# Side chain by side chain: a minibinder for a phage depolymerase

The target is the capsule K3-specific Depolymerase 1 of Klebsiella phage KP32, specifically its Peptidase S74 domain.

Target sequence: SDSRKKSFIKPIDEALLDAWETIPFSQWKLNDSVAEKGSEARWHVGYIAQKVEESLQAFGLNAGDYGLITIGDDGFMLRMEECLVVEAAMIRRKLGLTYK

Starting minibinder, 94 residues: FNLEGYENLTPEQVREYEAYLNRIARRNGLPPVDLDDKELFAEGAQQIAQRYLRRIDNAKSEKERQRLIQELDQKLRAMLRIAAGFEAYQRAQQ

Modelled complex:
Amino acid sequence: SDSRKKSFIKPIDEALLDAWETIPFSQWKLNDSVAEKGSEARWHVGYIAQKVEESLQAFGLNAGDYGLITIGDDGFMLRMEECLVVEAAMIRRKLGLTYK
Amino acid sequence: FNLEGYENLTPEQVREYEAYLNRIARRNGLPPVDLDDKELFAEGAQQIAQRYLRRIDNAKSEKERQRLIQELDQKLRAMLRIAAGFEAYQRAQQ
């Protein structure tokens, strides 16, 4: 995207990738789906926003300083597009590929 | 296919853009794209990446290991293109 609209451009923080490696995967059912469909509600697999926040905190990072988590009308939400970028960078670093 | 600057997408434009992202997903063995449910794509893509990491860890030769790494790298690049597609769609809806 357009660099002219951005300030303080730097490579992705190593500490962010370090923290990202520690976030546990979880599975869950959405409460609204359970209320509507009962046992037919689907399992979802992924990250829980609060656990992402906790993992960042353990590495001295404030999740509120990033665009990874937002607080909306429905509570904490992960910004999927940014989380996928962090995930890809972390995986590439782990595999010895260019990540920054 | 670029949505920058677009406003008030028609239902046909939405379907065409979704089909475009789905072609990228299918070519790269990634989950289907539903523009109204980006979490479904993200969950599936993360599972695929984790399965590849396990296969890489268990590879029986360096040649096989490098082949799997290159396959995963291709999928990660496609995943990022699709994530950018979701972002562009969200901006076009504002």

Every outcome here is computed from the interface of a predicted structure, and nothing is measured.

## Helices 2 and 3

What does R77D do in the binder's helix 3? Predicted affinity is far higher. The original arginine sits close to target R92, positive against positive, whereas aspartate forms a salt bridge with it. Turning repulsion into attraction probably explains the gain, and binder L76 now rests against that arginine too. This variant becomes the parent, the design on which further mutations are made.

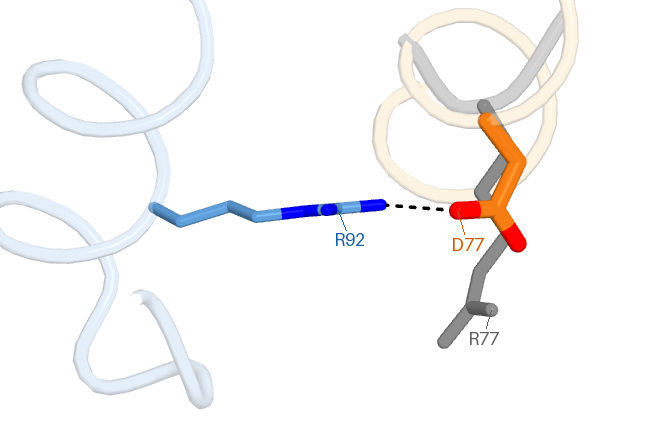
R77D beside target R92, with the old side chain in gray, the new one in orange and the target in blue. Only one of the repeated predictions is pictured each time, with dashes for its possible hydrogen bonds; some don't hold up in repeat predictions, and the text doesn't count them.

Does shortening an acid in helix 2, with E39D, matter? The predicted effect is neutral. Glutamate lies against target M80, while aspartate, one carbon shorter, only grazes it. That contact seems to contribute little, and the parent stays.

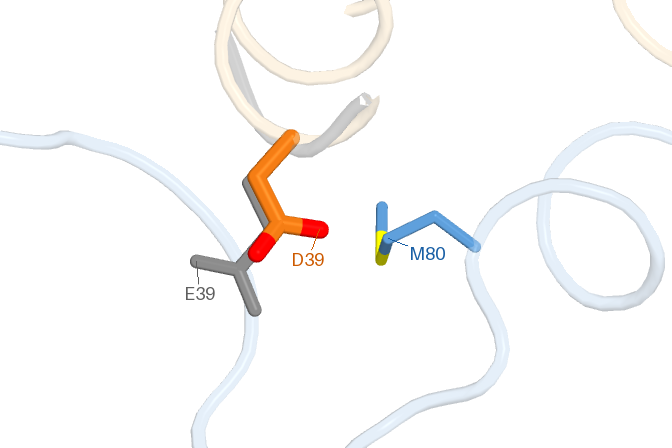
E39D next to target M80.

How about L53D, further along helix 2? The predicted effect is strongly negative, so leucine stays. It nestles against target I91, K94 and L95, and with aspartate in its place the binder can no longer be positioned reliably on the target. A likely reason is that a short, charged side chain loses that hydrophobic packing and is costly to bury.

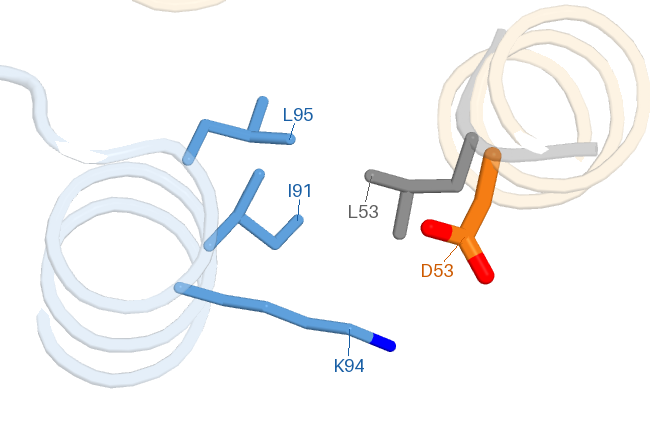
L53D with target I91, K94 and L95.

## The far end of helix 3

What follows from reversing a binder charge with E87K? Predicted affinity is slightly higher. The glutamate only skims target E81, itself an acid. Lysine lies along target E81 and E82 and forms a salt bridge with E82, suggesting that a positive charge suits this acidic patch. E87K joins the parent.

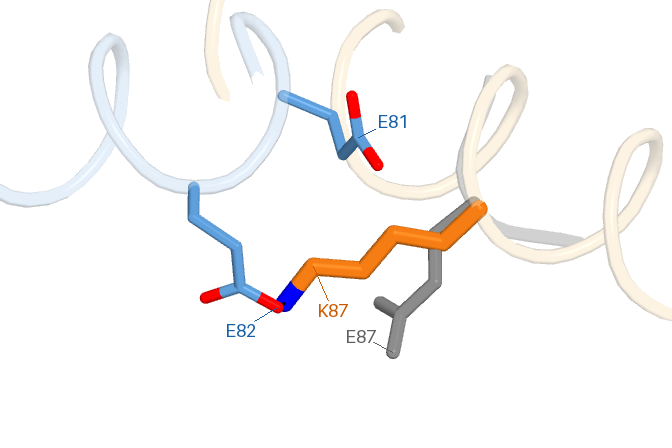
Binder E87K with target E81 and E82.

And F86N, next door? Predicted affinity hardly moves. The phenylalanine ring only brushes target E81, and asparagine has no lasting contact, so there was probably little to lose. The parent keeps F86.

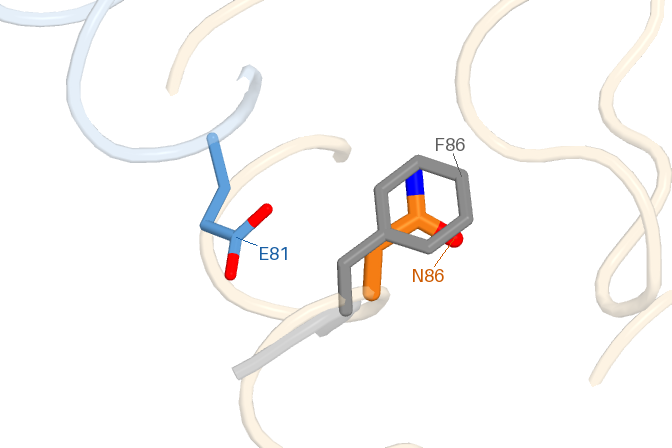
F86N near target E81.

## Along helix 2

How does the pair E43Q+I56V fare? Predicted affinity is lower, and neither mutation is kept. Binder E43 leans on target H44 and hydrogen-bonds to it, while glutamine gives that up and settles against target V45. At position 56, the smaller valine scarcely reaches target L95, which isoleucine packs against. The bridge from binder D77 to target R92 also disappears. Either mutation could be responsible, or both.

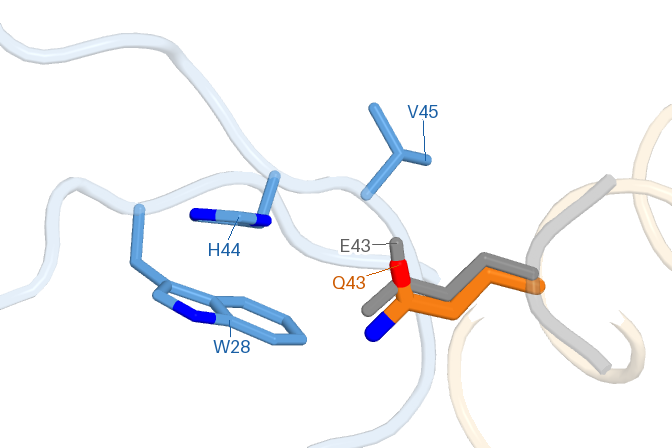
E43Q with target W28, H44 and V45.

What about K38E+A42W, a charge reversal plus a much larger side chain? Together they leave predicted affinity about level. K38E replaces a salt bridge to target E81 with two neighboring negative charges. Tryptophan keeps alanine's contacts with target M80 and L84 and adds E81. A loss and a gain may cancel, or both may be small. The parent is unchanged.

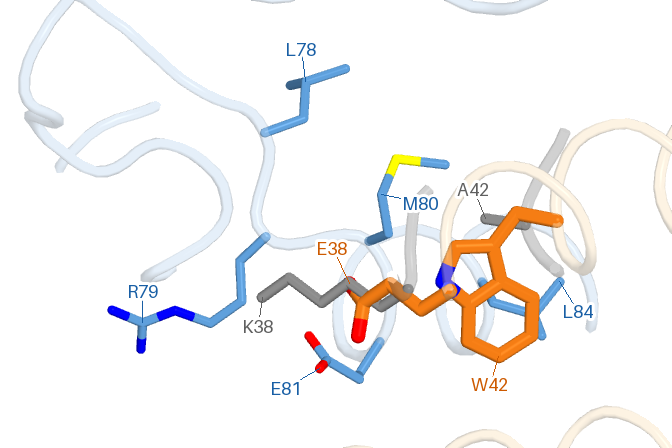
K38E+A42W with target L78, R79, M80, E81 and L84.

## Across the two helices

What happens with L80D in helix 3? There is no appreciable predicted effect, and L80 stays. Leucine covers target V85 and A88, while aspartate trades that packing for a salt bridge with target R92. The new charge pair plausibly compensates, which would explain why the same substitution plays out so differently at binder position 53.

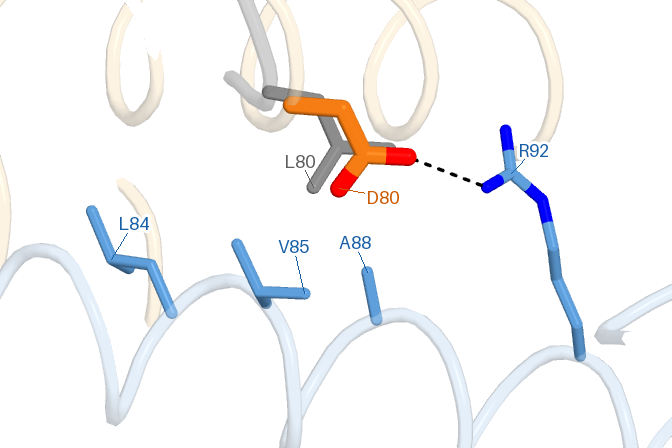
L80D among target L84, V85, A88 and R92.

Does K87N make a difference? It does: the predicted effect is negative. The shorter, uncharged asparagine loses the salt bridge to target E82 and makes only glancing contact with E81 and E82. Considered alongside E87K, this suggests that the position favors a long, positive side chain. The lysine remains.

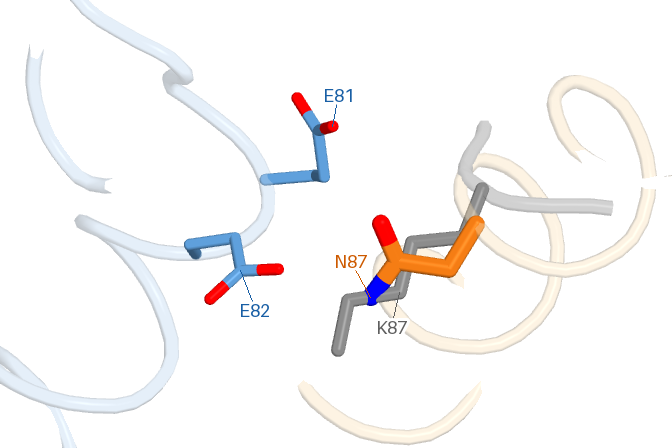
K87N beside target E81 and E82.

What comes of E4K+Q47Y, in a loop and helix 2 respectively? Predicted affinity is much the same, and the pair is set aside. Neither residue at binder position 4 holds a stable contact in this comparison. At position 47, glutamine grazes target V45, and tyrosine only grazes target F25 and V45. The bridge from binder D77 to target R92 drops out without evident cost, hinting that removing the repulsion was an important part of R77D.

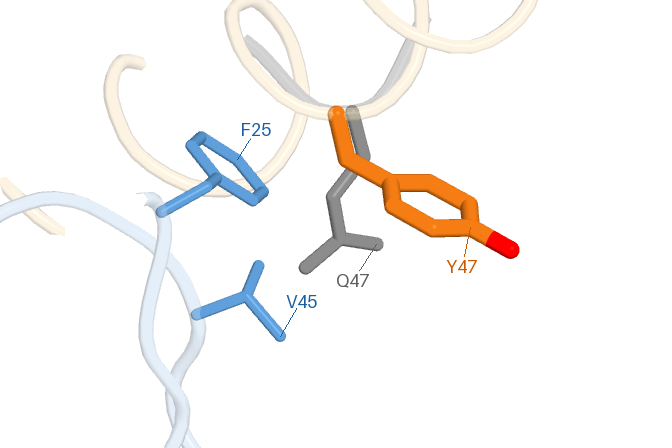
Binder Q47Y near target F25 and V45.

How does helix 3 respond to A83V? The predicted effect is negligible. Valine meets the same target residues as alanine, E81 and L84, so the extra bulk appears to fit without finding a new partner. Alanine stays in the parent.

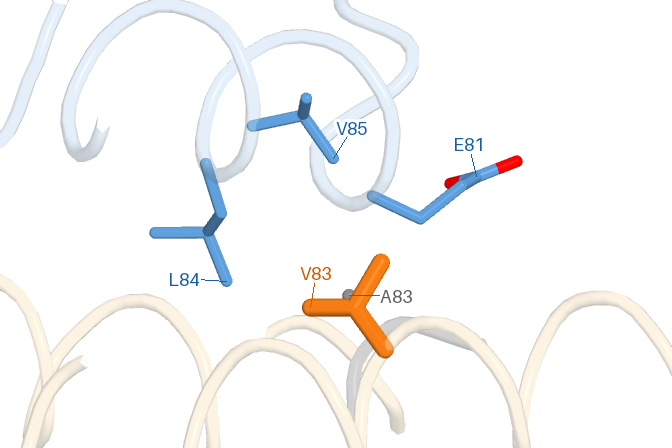
A83V with target E81, L84 and V85.

## The middle of helix 2

Where does E39D+Q46L lead? Predicted affinity is higher, and both mutations enter the parent. Binder position 39 has only marginal contact with target M80 either way. At position 46, glutamine rests on target Y47, while leucine spans target Y47, L84 and E87. Since E39D alone is neutral in an earlier parent, Q46L probably supplies the gain, by fitting a hydrophobic side chain against an aromatic ring and another leucine.

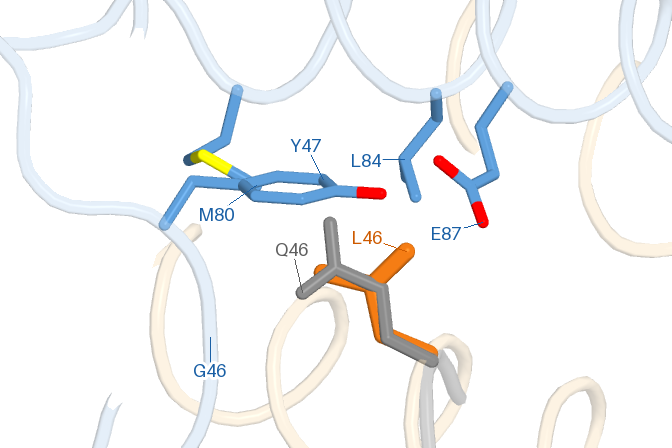
Q46L with target G46, Y47, M80, L84 and E87.

What does E43N do to this parent? It lowers predicted affinity, so E43 is retained. Asparagine loses the hydrogen bond and packing with target H44 and merely skims target V45, G46 and M80. Binder D77 again loses its bridge to target R92. Both variants with an amide at position 43 give up H44 and fall behind, suggesting that glutamate's combination of reach and charge matters.

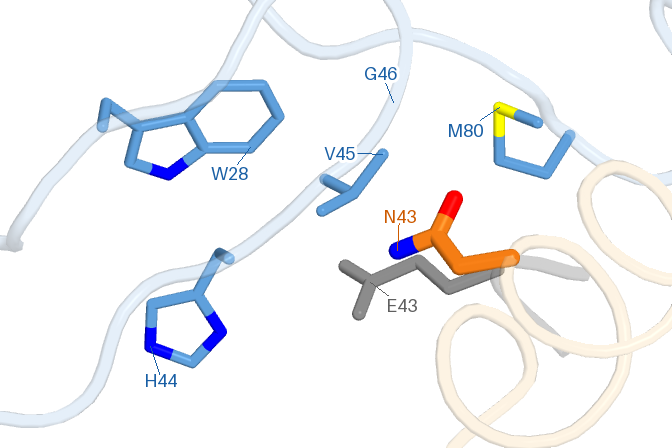
E43N with target W28, H44, V45, G46 and M80.

And G44F, one residue along? The predicted effect is slightly negative. Glycine has no consistent target contact, and the new ring only just reaches target R42. Elsewhere some contacts form and others break, so they offer no clear explanation. The parent keeps glycine.

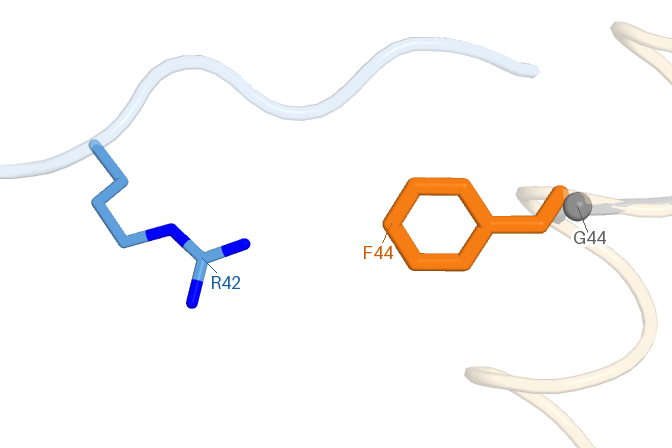
G44F near target R42.

## Around target E81

Does Q90N, late in helix 3, change anything? Predicted affinity stays about where it was. Asparagine hydrogen-bonds to target E81, which glutamine only brushes. A bond at the rim of an interface competes with water, which may be why this one adds little. Q90 stays.

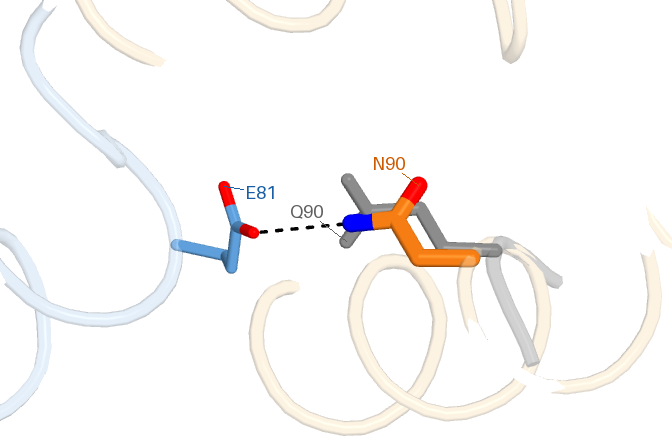
Q90N beside target E81.

What does K38F bring to helix 2? The predicted effect is slightly positive, and the mutation is kept. Lysine lies against target E81 and forms a salt bridge with it. Phenylalanine gives up the bridge, keeps the packing and extends it to target L84. Hydrophobic contact seems worth a little more than the charge pair here, consistent with K38E+A42W losing the same bridge at no net cost.

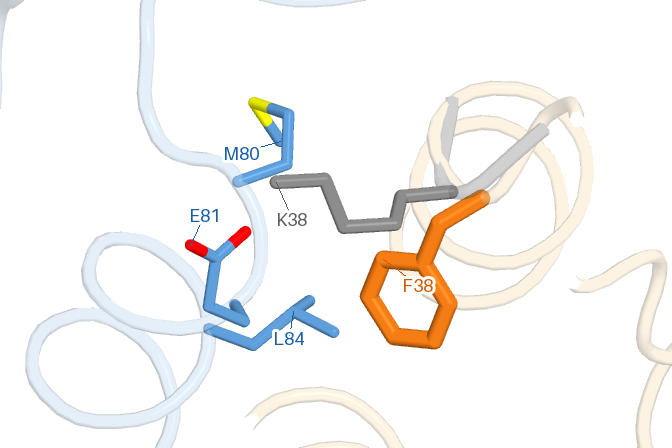
K38F with target M80, E81 and L84.

## The whole interface

The best design carries K38F+E39D+Q46L+R77D+E87K. Its predicted affinity is far higher than that of the start, and its interface is modelled with confidence.

Final sequence: FNLEGYENLTPEQVREYEAYLNRIARRNGLPPVDLDDFDLFAEGALQIAQRYLRRIDNAKSEKERQRLIQELDQKLDAMLRIAAGFKAYQRAQQ

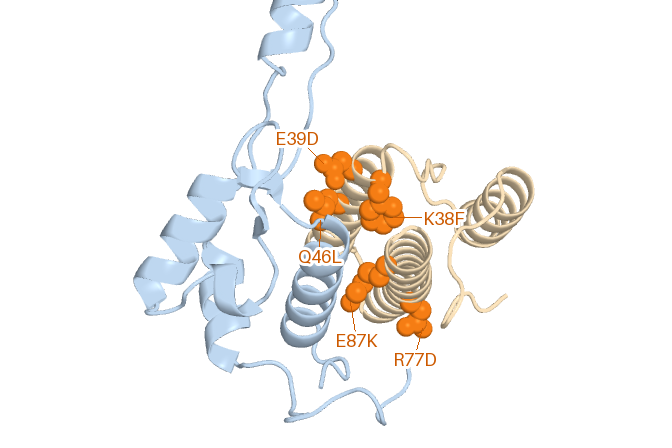
The final complex, with the target in pale blue, the binder in pale orange and the side chains that differ from the start as orange spheres.

The predictions favor a binder that lays hydrophobic side chains along the target's helix. Binder L53 covers target I91, K94 and L95, binder L46 reaches target Y47 and L84, and binder F38 adds a smaller benefit beside that same leucine.

Around this strip, they favor matched polar partners: aspartate at binder position 77 for target R92, lysine at 87 for target E81 and E82, and glutamate at 43 for target H44.

The choices to avoid are arginine at binder position 77, aspartate at 53, asparagine at 43 or 87 and, more mildly, phenylalanine at 44. Positions 39, 80, 83, 86 and 90 tolerate the single mutations tried, with no predicted gain even when a new hydrogen bond or salt bridge appears.